# Reshaping an antibody interface against a DUF1653 protein

The binder covers a patch of strands and adjoining loops on a DUF1653 domain-containing protein from Faecalibaculum rodentium, a surface mixing aromatic, aliphatic and charged side chains.

Target sequence: MSCIGFDTLHIGGQYRHFKGDVYTVIGAANDVDDMNSPLVVYMDASGILWARRLSDFMSEVDREKYPDADQDTRFKYIGERVEAV

Starting antibody Fv: VH: QVHLVQSGSELKKPGASVKVSCKASGYTNNNHVFKWVRQAPGQGLEWMGWINELIGFPAYAQGFTGRFVFSLDTSVDTAFLEISSLKTEDTGIYYCATVDLKNVLKSPHHGSDKEVWGRGTLVTVSS VL: QSVLTQPPSASGTPGQSVNISCSGSSSYVLGTSVYWYQQLPGTAPKLLIYRNKERPSGVPDRFSGSKSDTSASLAISGLRSEDEADYYCATFDYRQSVWLFGGGTKLTVL

Modelled complex:
């Protein structure tokens, strides 16, 4: 069940960017300087943390720039990591 | 531009410990990740894990969760790899690498096109 | 068995083209981007290709990459003697959260 009410952001979930790399969503946060535009914090495969506006993170691929993209969204949920042994 | 300077070669006996350093210069912010890669003599590359400077949490690959410890000294922009209870099979070159974040803003996606490697530290473990 | 399989060696003469393959044991292993590293004799690895086909600045366009669901290929055209090196493919296994390297391919320029 999503607490957000739109397309569900899966905290801890793995998302494939349309250019092929996979990221893990760490969390979401309010921006004290822009309370109407929350941020998503996510980690790349190198362990670097990034932040992006939730609206940008959940947005669709710009098909004028990237007509051959294999997915409709810039980030596509692809599941959770498997627990290590 | 970021440059990584690793400590010099080490010759050790089995059972000893070693601490390899990886000092970053040209480092302009606190949000870097240092990764470690091992290469045994005549063998391929083996990812050991990383440590994120901002949060200080290491992540280790499966085979490196015991005797291997990553750490940081952010006051001197230096990452460390410590190996305890050395075994002869620990012989190899140990590389550190990072991503130079200064110019990443040119791209809307997050990638490794500014990856920087140290020259490696040879650790030889022999009786 | 290695999860990422590369031929142990490859060879060519100056001016030729060579391809180095990288095969995954399953489609999920290559479910993210493939990266290629060049390691010249006695030196650290250098990122050569990222995200399947992108070149870092300073990497000449005679190096190119491609990927399908279960394999990737590094192509080197206009082969030069300085291309003699070991070449590794790498990918992030997102299920285990680990990087995987192929076994490496030793390229000899004859």
């Amino acid at each position: 069940m999503s607490c957000i009410g739109f397309d569900t952001l899966h905290i801890g979930g793995q998302y494939r960017h349309f250019k092929g790399d996979v990221y893990t969503v760490i969390g979401a946060a309010n921006d004290v300087d822009d309370m109407n535009s929350p941020l998503v914090v996510y980690m790349d495969a190198s362990g670097i943390l990034w932040a992006r506006r939730l609206s940008d993170f959940m947005s669709e691929v710009d098909r004028e720039k990237y007509p051959d993209a294999d997915q409709d969204t810039r980030f596509k949920y692809i599941g959770e990591r498997v627990e290590a042994v | 531009q970021v440059h990584l300077v690793q400590s010099g070669s080490e010759l050790k006996k089995p059972g000893a410990s070693v601490k390899v350093s990886c000092k970053a210069s040209g480092y302009t912010n606190n949000n870097h990740v240092f990764k470690w890669v091992r290469q045994a003599p005549g063998q391929g590359l083996e990812w050991m894990g990383w440590i994120n400077e901002l949060i200080g949490f290491p992540a280790y690959a499966q085979g490196f969760t015991g005797r291997f410890v990553f750490s940081l000294d952010t006051s001197v922009d230096t990452a460390f790899l410590e190996i305890s209870s050395l075994k002869t099979e620990d012989t190899g070159i140990y590389y550190c690498a990072t991503v130079d974040l200064k110019n990443v803003l040119k791209s809307p996606h997050h990638g490794s096109d500014k990856e920087v490697w140290g020259r490696g530290t040879l650790v030889t473990v022999s009786s | 068995q290695s999860v990422l399989t590369q031929p142990p060696s490859a060879s060519g003469t100056p001016g030729q083209s060579v391809n180095i393959s990288c095969s995954g044991s399953s489609s999920y292993v290559l479910g993210t981007s493939v990266y290629w590293y060049q390691q010249l004799p006695g030196t650290a690895p250098k990122l050569l290709i990222y995200r399947n086909k992108e070149r870092p600045s300073g990497v000449p366009d005679r190096f190119s990459g491609s990927k399908s669901d279960t394999s990737a290929s590094l192509a080197i055209s206009g082969l030069r003697s300085e291309d003699e090196a070991d070449y590794y493919c790498a990918t992030f296994d997102y299920r285990q959260s680990v990087w995987l390297f192929g076994g490496g391919t030793k390229l000899t320029v004859l």

Numbering runs sequentially along each chain. Binder residues are marked HC (heavy chain) or LC (light chain), and unmarked residues belong to the target. Initially, the HC lies over G47, I48 and W50, while the LC covers G20 to V22 and A45.

Every structure and binding effect here is computed, not measured. Each trial applies swaps to the template, the best design so far.

## Trial 1: HC position 112, LC positions 32 and 95

In terms of predicted binding, HC S112I + LC T32E + LC R95M is a step backward. In the template, LC T32 rests on V22, LC R95 pairs its backbone with V82, and HC S112 has no steady partner. The variant cannot be placed reliably, so its contacts offer no explanation. The template stays.

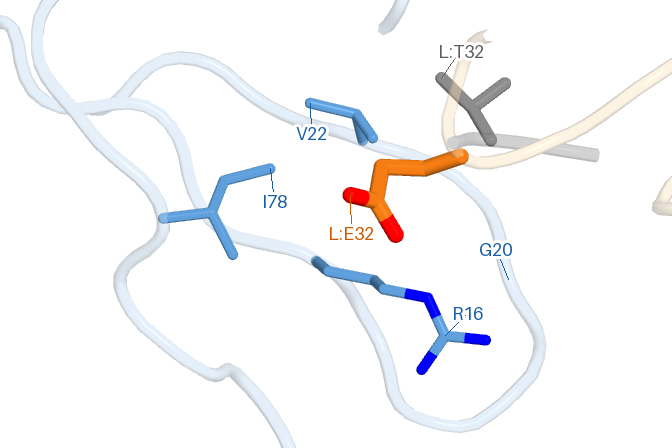
LC T32E near target R16, G20, V22 and I78, with the old side chain gray, the new one orange and target residues blue. Each close-up shows one of several predicted models, with close polar atoms joined by dashes; the discussion ignores those that don't recur across predictions.

## Trial 2: LC positions 33 and 92

The binder is changed by LC S33A + LC F92Y, and binding is predicted to improve. In CDR-L1, alanine gives up the serine's hydrogen bond to D21, but keeps the backbone bond to G20 and nestles against both residues. A small nonpolar group may suit this close approach. The CDR-L3 tyrosine touches A45 as phenylalanine did. Both swaps enter the template.

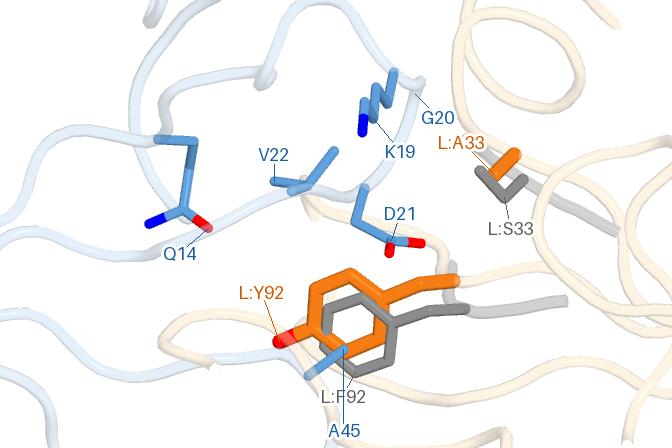
LC S33A + LC F92Y near target G20, D21, V22 and A45.

## Trial 3: HC position 109, LC positions 92 and 95

The short version for HC H109P + LC Y92E + LC R95W: likely much worse binding. Proline loses the histidine's hydrogen bonds to Y23 and R52 and its packing among the target's aromatics. Glutamate only grazes V22 and A45, plausibly a poor setting for a charge, and tryptophan loses the backbone pairing with V82. None is kept.

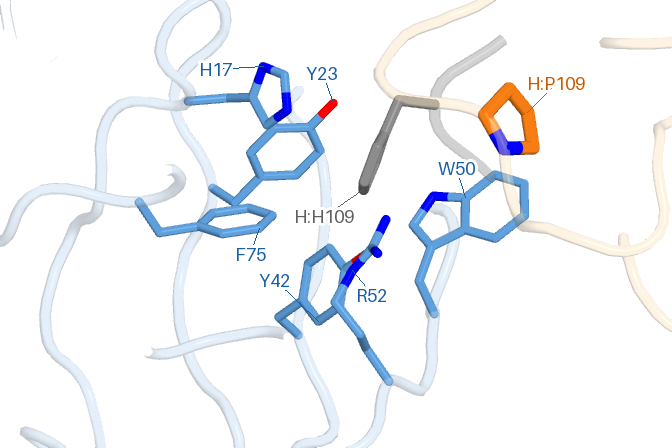
HC H109P near target H17, Y23, Y42, R52 and F75.

## Trial 4: HC positions 32, 53 and 108

HC H32Q + HC E53R + HC P108D seems to help modelled binding. In CDR-H3, proline merely brushed W50 and R52. Aspartate forms a salt bridge with R74 and bonds through its backbone to H17 and R52, suggesting that an acid suits this basic patch. HC Q32 gains a bond to the L49 backbone, while HC R53 finds no partner. Credit cannot be divided, and all three carry forward.

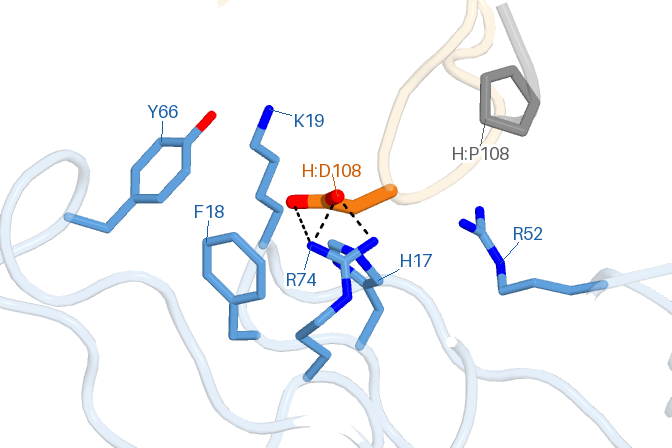
HC P108D near target H17, F18, R52 and R74, with the old binder laid onto the new pose.

## Trial 5: HC position 110, LC position 31

HC H110S + LC G31D is neither a predicted gain nor a loss. Serine gives up the contacts with Y23 and W50, while LC D31 simply retains glycine's backbone bond to R16. New links from HC D108 to K19 and HC H109 to Y42 may compensate. The template is unchanged.

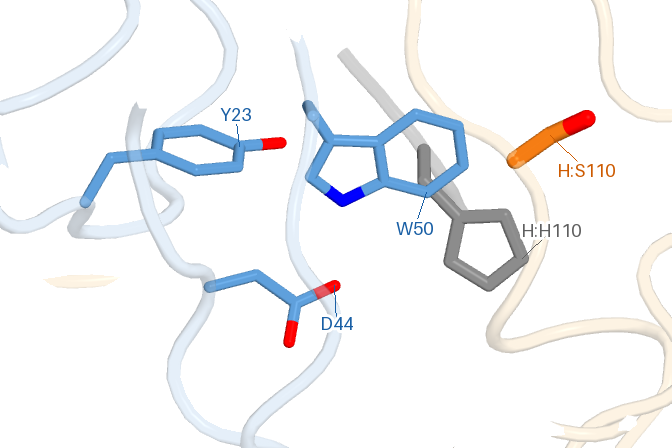
HC H110S near target Y23, D44 and W50.

## Trial 6: LC positions 31 and 35

Applying LC G31L + LC Y35H has no net effect on computed binding. Leucine keeps the backbone bond to R16 and adds packing against R16 and I78. Histidine, shorter than tyrosine, loses the hydrogen bond to D21 and scarcely reaches it. Gain and loss may cancel, and neither swap is adopted.

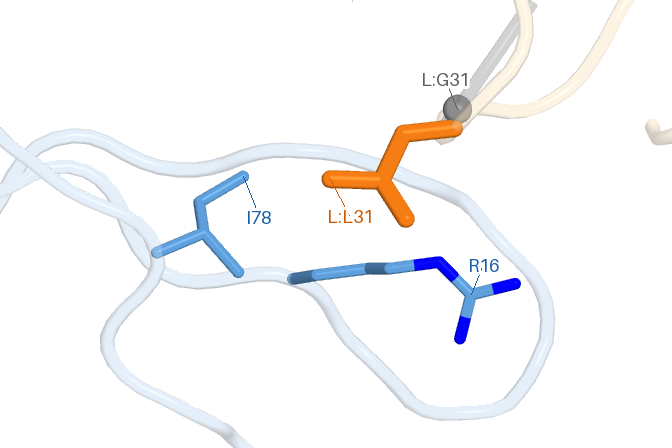
LC G31L near target R16 and I78.

## Trial 7: LC positions 31, 35 and 92

For LC G31E + LC Y35R + LC Y92I, the forecast is worse binding. Glutamate keeps only the backbone bond to R16, and arginine loses the link to D21, so opposite charges do not guarantee a salt bridge. Isoleucine still contacts A45 and adds V22, but HC H110 loses its bond to Y23. The template stands.

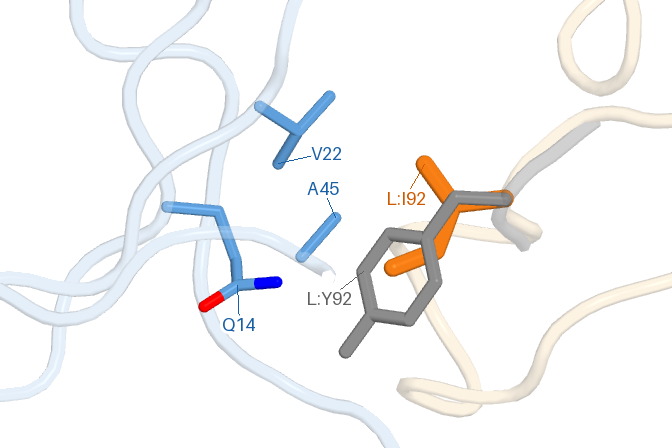
LC Y92I near target Q14, V22 and A45.

## Trial 8: HC position 33, LC position 94

HC V33N + LC Y94T seems to hurt modelled binding. The valine lay against S46, G47 and I48, whereas asparagine touches only I48. The tyrosine spanned Q14, V22 and I78, whereas threonine reaches only V22. Reduced packing is a plausible cause, and both swaps are dropped.

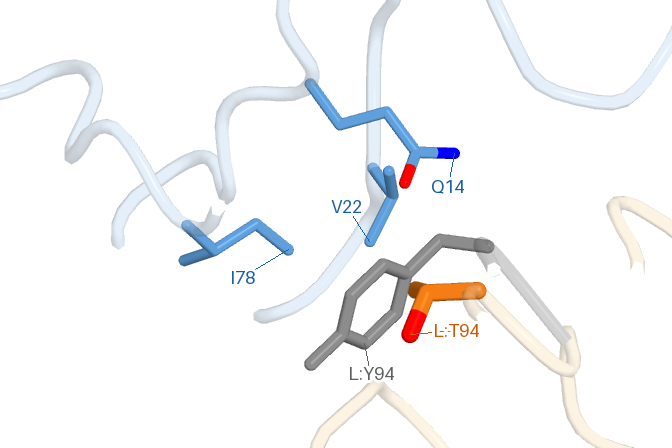
LC Y94T near target Q14, V22 and I78.

## Trial 9: HC position 50, LC positions 33 and 35

HC W50F + LC A33G + LC Y35T is a step down in predicted binding. Every side chain shrinks. Phenylalanine keeps M43 and G47 but loses S46, while glycine and threonine let go of the G20–D21 stretch, which probably leaves it poorly held. The template remains.

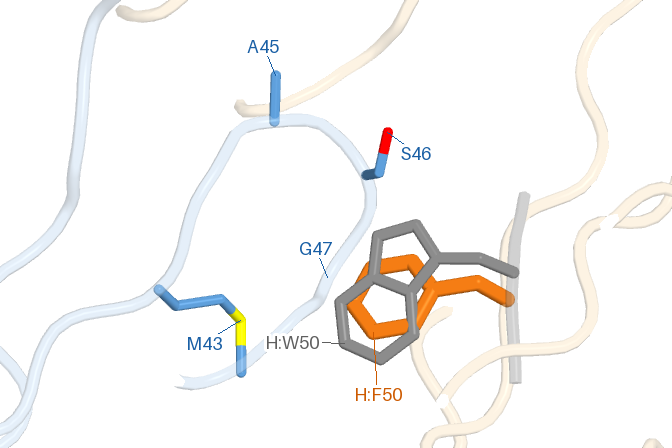
HC W50F near target M43, A45, S46 and G47.

## Trial 10: HC positions 33 and 109

With HC V33A + HC H109D, binding is expected to stay about the same. Alanine only skims the S46–I48 stretch that valine covered. Aspartate trades histidine's contacts with H17, K19, D21 and Y23 for a salt bridge to K19, and HC N31 picks up L49. These gains may offset the losses. Neither swap is retained.

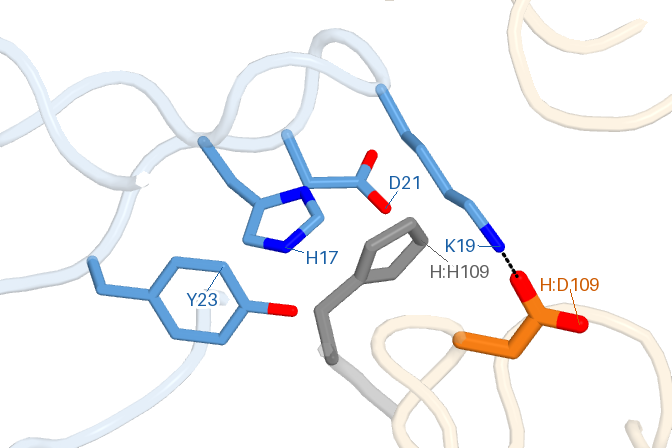
HC H109D near target H17, K19, D21 and Y23.

## Trial 11: HC position 109, LC positions 31 and 53

The short version for HC H109N + LC G31D + LC K53N: likely better binding. Asparagine gives up the contacts of HC H109, but the neighboring HC D108 gains a salt bridge to R52 and HC H110 bonds its side chain to Y23. LC D31 forms a salt bridge with R16, which it did not in trial 5, so its value may depend on context. LC position 53 has no steady contact before or after. All three join the template.

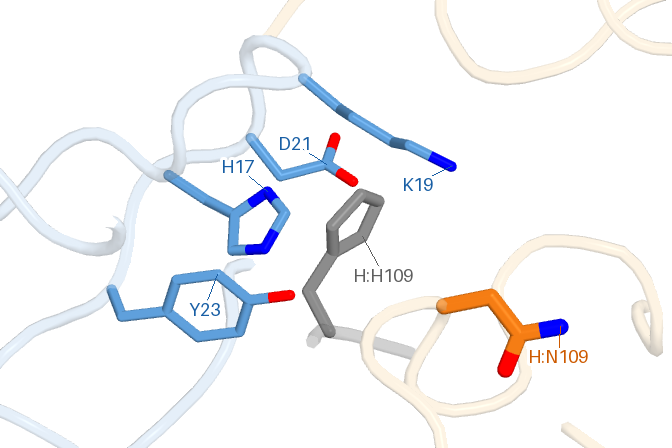
HC H109N near target H17, K19, D21 and Y23.

## Trial 12: LC positions 33, 94 and 95

LC A33M + LC Y94F + LC R95I appears to hurt modelled binding badly. Methionine loses alanine's backbone bond to G20 and its contact with D21, and LC Y35 releases D21 too, perhaps because the bulkier residue shifts the loop. Phenylalanine keeps V22 and I78 but no longer packs against Q14. Isoleucine, like arginine, hardly meets V82. All are discarded.

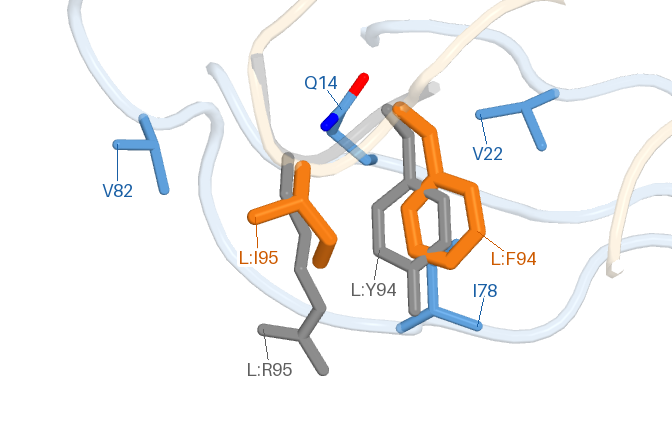
LC Y94F + LC R95I near target Q14, V22, I78 and V82.

## Trial 13: HC position 110, LC position 35

In terms of predicted binding, HC H110F + LC Y35L falls behind the template. The histidine bonded to Y23 and Y42 and leaned on W50, but phenylalanine only brushes Y23. Leucine loses D21. Neither new side chain can hydrogen bond, which may matter here, although earlier templates tolerated losses at each site. The template holds.

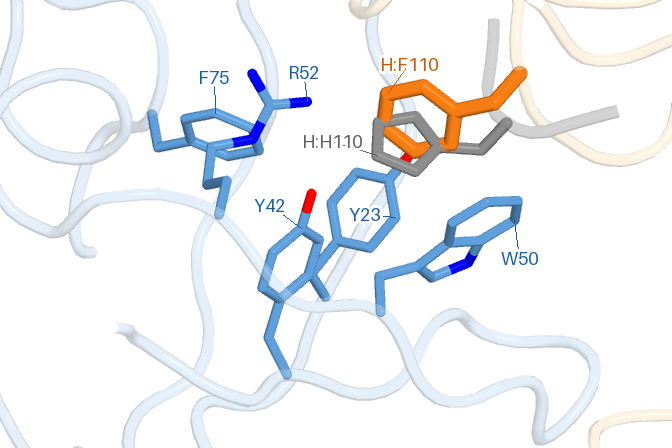
HC H110F near target Y23, Y42 and W50.

## Trial 14: LC positions 33, 92 and 94

The binder is changed by LC A33G + LC Y92I + LC Y94I, and a large impairment is predicted. The swaps remove the methyl group beside G20 and D21 and both rings flanking V22. No dependable model of the complex emerges, so the new contacts are unknown. Nothing carries forward.

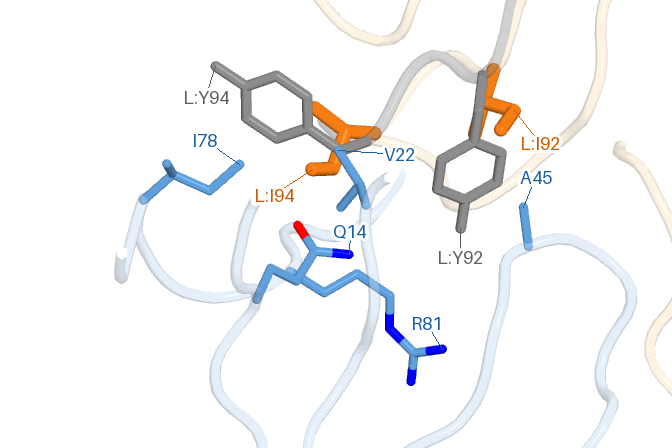
LC Y94I + LC Y92I near target Q14, V22, A45 and I78.

## Trial 15: LC positions 32 and 94

For LC T32R + LC Y94K, the outlook is much worse binding. Arginine touches V22 as threonine did. Lysine stays against Q14 and bonds to the I78 backbone, but loses tyrosine's packing on V22 and I78, while LC W99 loses its bond to A45. Added positive charge may suit this partly greasy patch poorly. Both swaps are dropped.

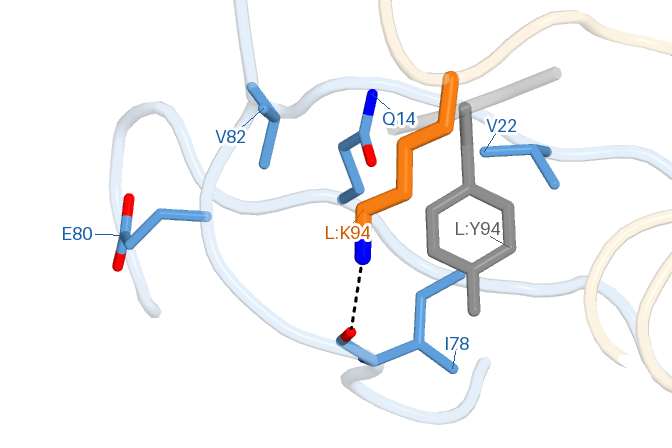
LC Y94K near target Q14, V22 and I78.

## The final design

The best design comes from trial 11 and is predicted to bind far better than the start, with a confidently modelled interface. It carries HC H32Q + E53R + P108D + H109N and LC G31D + S33A + K53N + F92Y.

Final sequence: VH: QVHLVQSGSELKKPGASVKVSCKASGYTNNNQVFKWVRQAPGQGLEWMGWINRLIGFPAYAQGFTGRFVFSLDTSVDTAFLEISSLKTEDTGIYYCATVDLKNVLKSDNHGSDKEVWGRGTLVTVSS VL: QSVLTQPPSASGTPGQSVNISCSGSSSYVLDTAVYWYQQLPGTAPKLLIYRNNERPSGVPDRFSGSKSDTSASLAISGLRSEDEADYYCATYDYRQSVWLFGGGTKLTVL

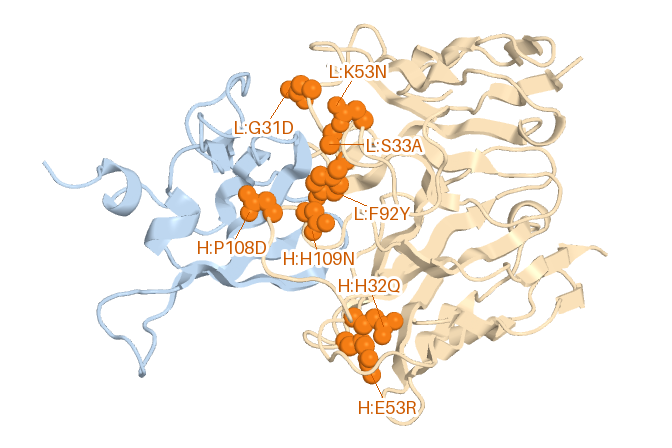
The whole final complex, with the target pale blue, the binder pale orange and side chains that differ from the start as orange spheres.

## What the target wants

Because swaps came in groups, these preferences are inferences. The predictions favor a nonpolar core, with HC V33, HC W50, HC V99, HC L101 and HC V104 covering M43, S46 to I48 and W50. They also favor acids facing the target's arginines: HC D108 toward R52 and R74, and LC D31 toward R16.

The G20–V22 stretch appears to want a small side chain at LC 33, a hydrogen-bonding tyrosine at LC 35, and tyrosines at LC 92 and LC 94. Histidine at HC 110 pairs with Y23 and Y42, though serine is tolerated in one setting, and HC 109 needs no steady contact.

The predictions argue against glycine or methionine at LC 33, charges at LC 32, and replacing either CDR-L3 tyrosine. Every trial that alters LC Y94 or LC R95 is modelled to bind worse, even with the conservative LC Y94F.